Minibinder mutants against PhoP

The target was the bacterial alkaline phosphatase synthesis transcriptional regulatory protein PhoP.

Target sequence: MPKKILIIDDEVDLVETIKFRLESQGYQVETAYDGQEGLNKAKTIQPDLIILDVMMPKLDDYQVCRLLKFDVKFMHIKVLMLTARGQECDKNIGDDVRADAYMTKPFDGKVLLDKIAAMLKK

Starting binder, the first template: SRALRRLRRAFRGFRDRMRRYFRRTGKKDEELIRELEGFDPERADAEAALEAYDRFNIRFQAVLAQ

All structures were modeled, and the effects on binding are estimates that have not been tested experimentally.

1. The binder was mutated from F to Q at position 14, A to P at 46 and Y to F at 53. F14 had rested against target D13, A46 against target F20, and Y53 against target L14 and T17. The mutant was predicted to bind far worse, and no reliable complex emerged. Proline may have distorted the third helix, though the other mutations could also have contributed.

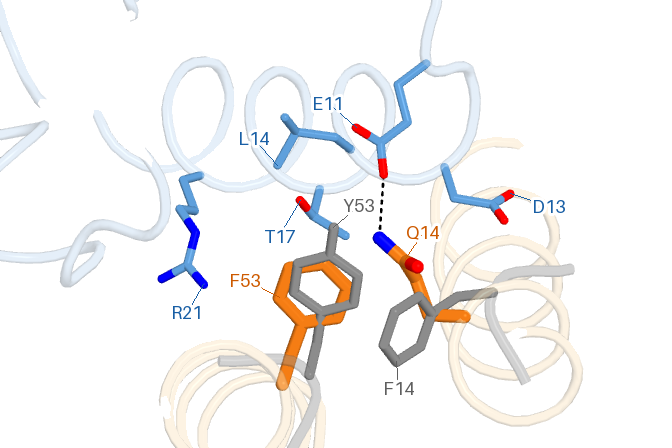
Y53F and F14Q near target D13, L14 and T17, with old side chains gray, new ones orange and target residues blue. These views use one predicted model apiece and draw its polar contacts as dashes; some don't hold up in repeat predictions, and the text doesn't count them.

2. This mutant combined R to Q at position 9, G to M at 13 and Q to H at 61. Only Q61 had made a steady contact, with target P106. The combination was predicted to be advantageous and became the template. H61 kept the P106 contact, Q9 stayed clear of the target, M13 reached target V12, and binder Y53 now also touched target D13. Methionine plausibly added nonpolar contact and steadied the first helix, but its share was not isolated.

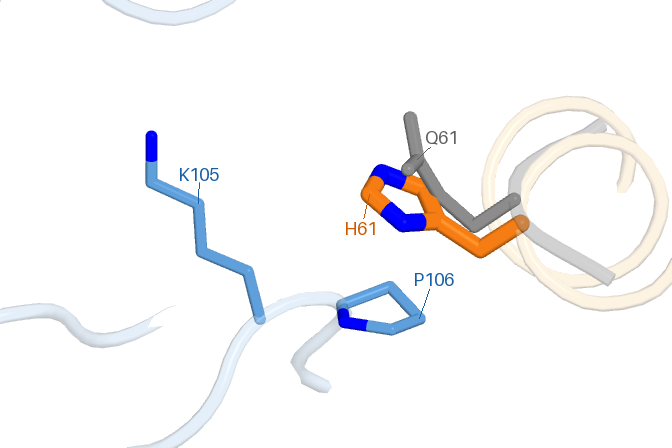
Q61H beside target K105 and P106.

3. The mutations were L to H at position 7 and L to N at 50. Both leucines had lain against target T17 and F20, and L50 also met target R21. The pair was expected to reduce affinity sharply, and the binder could not be placed with confidence. Polar side chains probably made poor cover for the ring of F20.

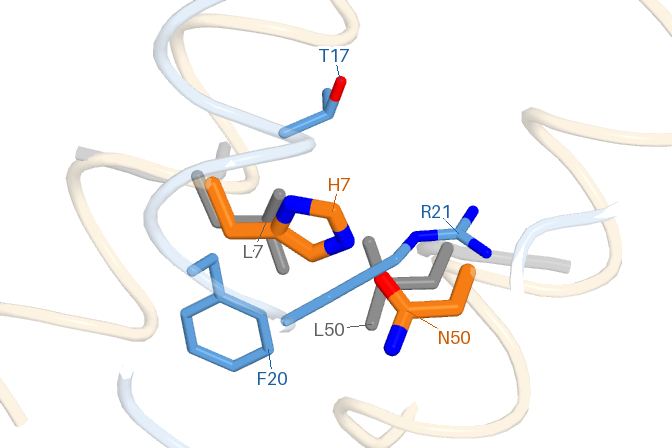
L50N and L7H with target T17, F20 and R21.

4. Here the binder went from I to M at position 33, in the second helix and without steady target contact, and from I to F at 58, which touched target P106. Predicted to bind better, this mutant became the template. M33 made no lasting contact either, while F58 stayed on P106. Aromatic rings stack well on proline, which may explain the gain, although M33 could have acted through the fold.

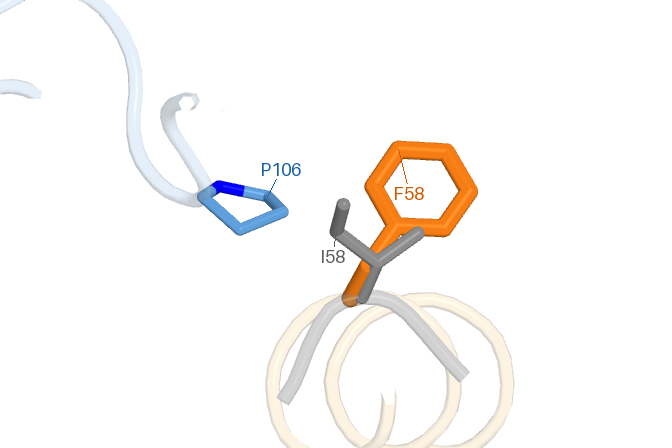
I58F next to target P106.

5. This mutant carried R to H at position 6, L to M at 7 and Y to T at 53. R6 had sat near the like-charged target K19, and L7 on target T17 and F20. In this template, Y53 touched target D13, L14 and T17, hydrogen-bonding to D13 and the L14 backbone. The set was predicted to be very damaging, with no dependable binding mode. Threonine was likely too short to replace the tyrosine's contacts.

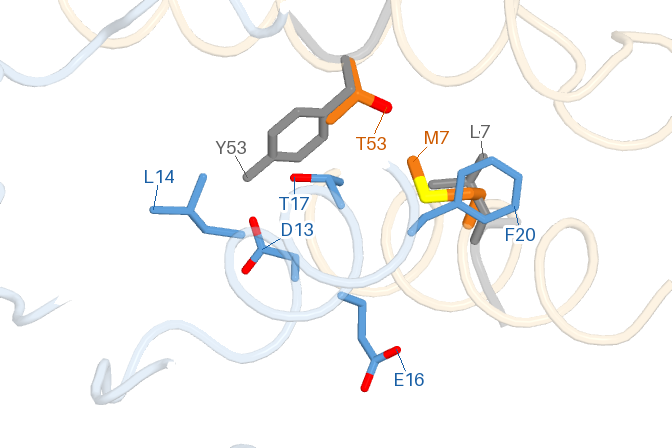
Y53T and L7M overlaid on the template pose, with target D13, L14, T17 and F20.

6. The mutations were L to K at position 50, which contacted target T17, F20 and R21, and F to Y at 58, which contacted target P106. They were expected to hurt considerably, and modeling found no convincing complex. Lysine seemed the likelier cause, since it brought charge to a partly nonpolar patch beside the positive R21.

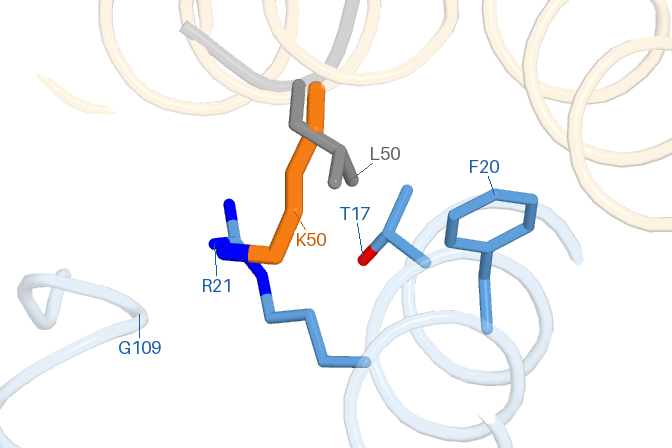
L50K in the template pose, among target T17, F20, R21 and G109.

7. The binder received A to P at position 46, Y to R at 53 and D to K at 54. A46 had touched target F20, and Y53 target D13, L14 and T17. D54 had formed a salt bridge with target R21 and a hydrogen bond to the target G109 backbone, despite lying near the acidic target D108. Much worse binding was predicted, and the binder's position became uncertain. Repulsion between K54 and R21, loss of the tyrosine and a proline within the helix were all plausible causes.

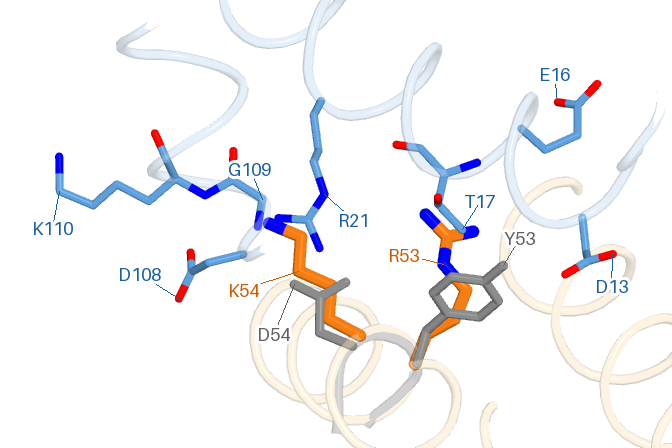
Y53R and D54K superimposed on the template pose, near target D13, T17, R21 and D108.

8. This mutant had R to S at position 6, L to W at 7 and L to E at 50. R6 had neighbored target K19, and the leucines had shared target T17 and F20. Affinity was expected to fall steeply, and no trustworthy arrangement was found. Glutamate might have paired with target R21, but burying its charge, or fitting a bulky tryptophan, may have cost more.

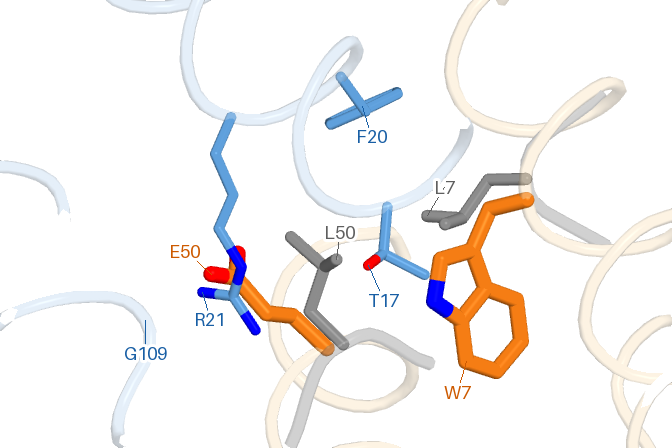
L50E and L7W placed on the template pose, with target T17, F20 and R21.

9. Two binder arginines were mutated, R to E at position 6 and R to L at 17. The first had been close to target K19, and the second had made salt bridges with target E11 and D13. The mutant was predicted to bind far worse and had no well-defined pose. Any attraction to K19 was probably outweighed by losing positive charge along an acidic stretch of the target.

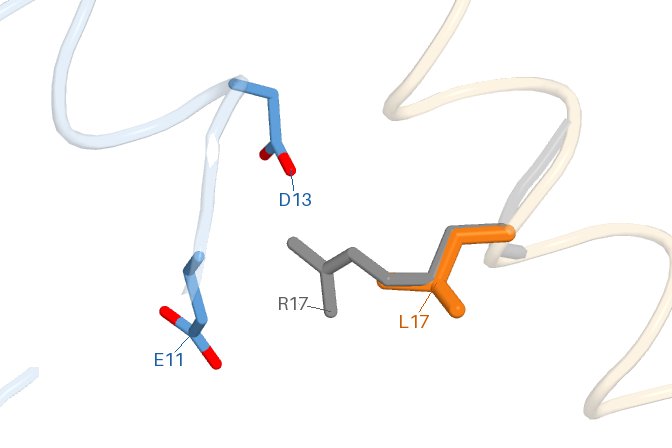
R17L in the template pose, opposite target E11 and D13.

10. The mutations were A to W at position 46 and L to T at 50. Both original residues had touched target F20, with L50 extending to target T17 and R21. This was predicted to be highly damaging, leaving no credible complex. Tryptophan may have crowded F20, while the shorter, more polar threonine likely covered less of it.

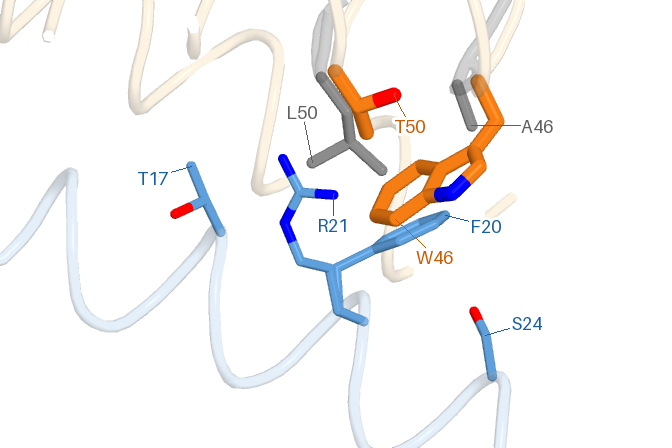
L50T and A46W overlaid on the template pose, near target T17, F20, R21 and S24.

11. The binder was changed from R to I at position 6, near target K19, and from R to T at 17, which paired with target E11 and D13. A large loss of affinity was expected, and the modeled placement was unreliable. As in mutant 9, removing the like charge near K19 apparently did not compensate for the missing salt bridges.

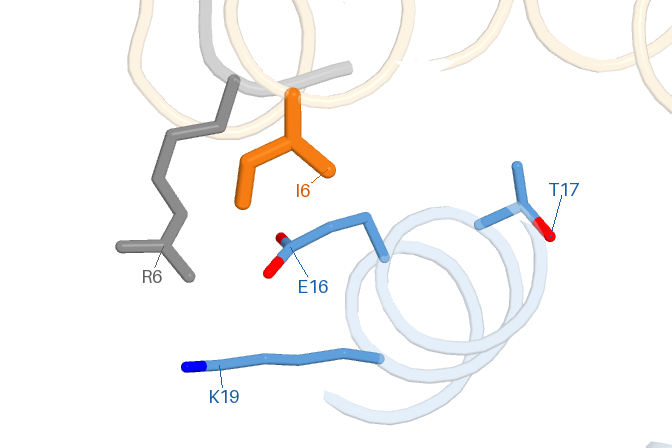
R6I set on the template pose, beside target E16, T17 and K19.

12. This mutant paired R to I at position 17 with F to L at 58. R17 had engaged target E11 and D13, and F58 target P106. The pair was expected to hurt badly and gave no settled binding mode. Because an aliphatic residue had served at 58 in the starting binder, suspicion fell mainly on the lost arginine.

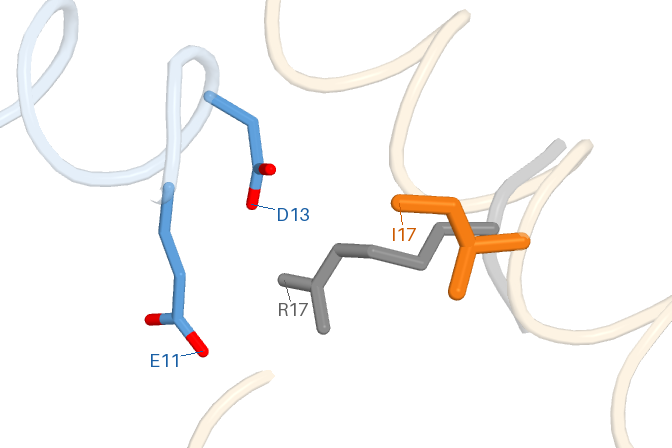
R17I superimposed on the template pose, with target E11 and D13.

13. The mutations were L to I at position 7, A to K at 10 and N to D at 57. L7 had contacted target T17 and F20, A10 had sat against target D13 and E16, and N57 had only grazed target P106. The mutant was predicted to bind much worse, and could not be positioned reliably. Despite its acidic neighbors, lysine may have been too large where the helices approached closely.

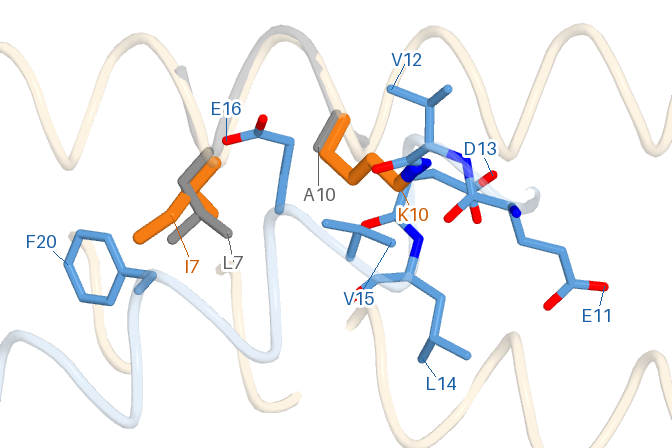
A10K and L7I in the template pose, near target D13, E16 and F20.

14. Here R to I at position 17 accompanied F to H at 58, replacing the partners of target E11 and D13 and of target P106, respectively. The combination was predicted to be severely damaging, with no clear docking site. Isoleucine could not form the arginine's salt bridges, a likely weakness whatever histidine contributed.

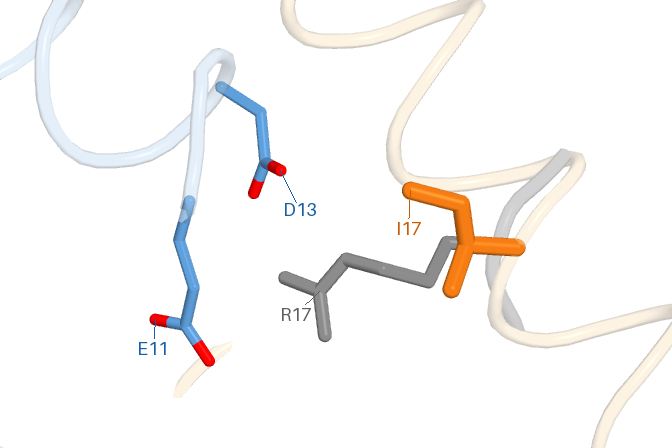
R17I placed on the template pose, facing target E11 and D13.

15. This mutant combined A to K at position 10, R to H at 17 and D to P at 54. A10 had touched target D13 and E16, R17 had paired with target E11 and D13, and D54 had bonded to target R21 and G109. It was expected to reduce affinity greatly, and no convincing pose resulted. Short, mostly neutral histidine was probably a poor substitute for arginine, and proline both removed a charge and risked kinking the helix.

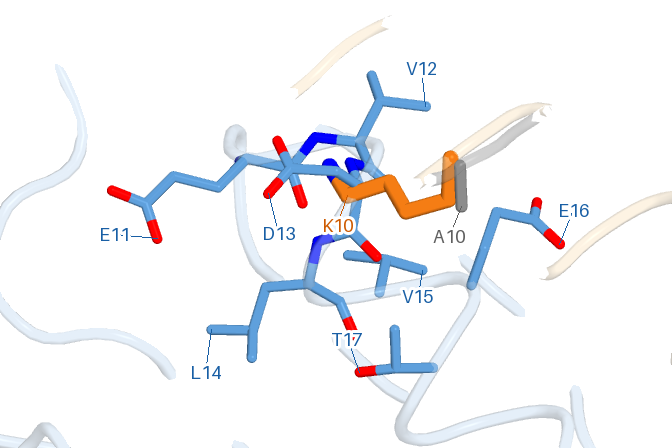
A10K overlaid on the template pose, near target V12, D13, E16 and T17.

16. The mutations were D to F at position 54, the partner of target R21 and G109, and F to I at 58, over target P106. Far worse binding was predicted, with the complex left undefined. I58 had been compatible with binding in earlier models, which pointed to the loss of the aspartate's polar bonds as the larger problem.

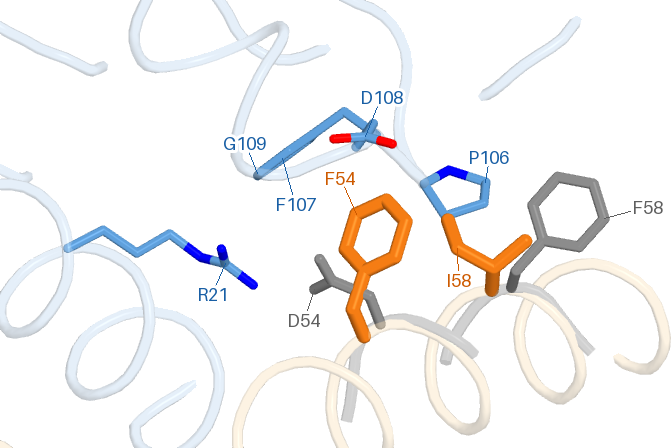
D54F and F58I in the template pose, with target R21, P106, F107, D108 and G109.

17. Two residues in the third helix were mutated, A to I at position 49 and L to M at 64. Neither had touched the target consistently. The mutant was expected to enhance affinity and became the template. The new side chains also lacked steady target contacts, so the interface did not explain the gain. Better packing within the binder was one possibility.

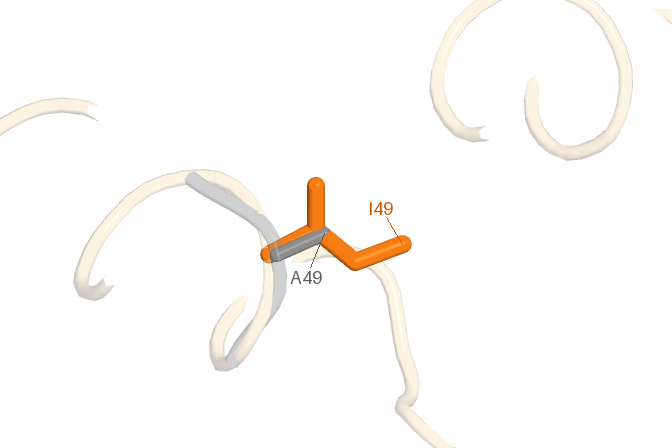
A49I, with no target residue close enough to be drawn.

18. This mutant carried L to W at position 4, F to Y at 14 and Y to H at 53. L4 had just brushed target F20, F14 had touched target D13, and Y53 had contacted target D13, L14 and T17, with a hydrogen bond to D13. The set was predicted to bind far worse. W4 settled against F20 and Y14 stayed on D13, but H53 retained only T17. The contacts lost at 53 likely outweighed the one gained at 4.

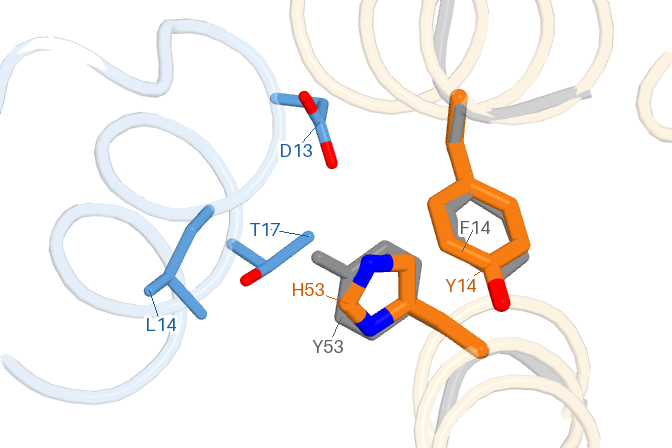
Y53H and F14Y with target D13, L14 and T17.

The best design was mutant 17, which included the mutations from mutants 2 and 4. It was predicted to bind far better than the starting binder, through a confidently modeled interface.

Final binder: SRALRRLRQAFRMFRDRMRRYFRRTGKKDEELMRELEGFDPERADAEAILEAYDRFNFRFHAVMAQ

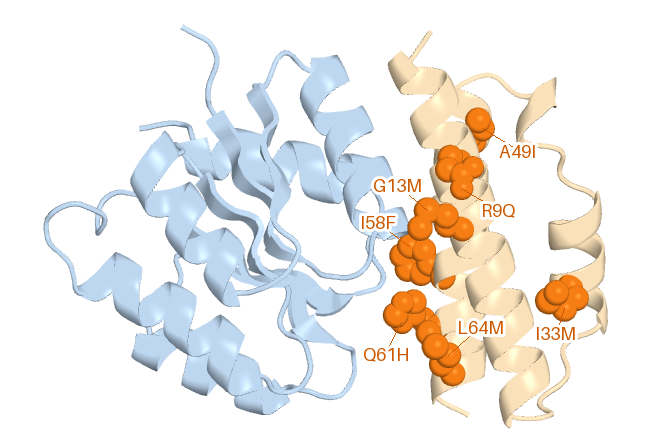
The final complex, with the target pale blue, the binder pale orange and side chains differing from the start as orange spheres.

The predictions favored a binder that covered target T17 and F20 with leucines at 7 and 50, kept small alanines at 10 and 46, and placed tyrosine at 53 against target D13, L14 and T17. Around this core, they favored arginine at 17 for target E11 and D13, and aspartate at 54 for target R21 and the G109 backbone. Binder F14 also touched target D13, and binder R6 paired with target E16 in the final model despite the nearby K19.

The predicted gains came with mutations at the rim or away from the interface. In the final model, binder M13 met target V12, F58 lay on target P106 and F107, and H61 touched target K105 and P106.

The predictions argued against polar or charged residues at 50, replacing Y53, removing the charges at 17 or 54, enlarging 10 or 46, and putting proline in the third helix. Since every mutant carried several mutations, these preferences were inferred from recurring patterns, and no single mutation's effect was established.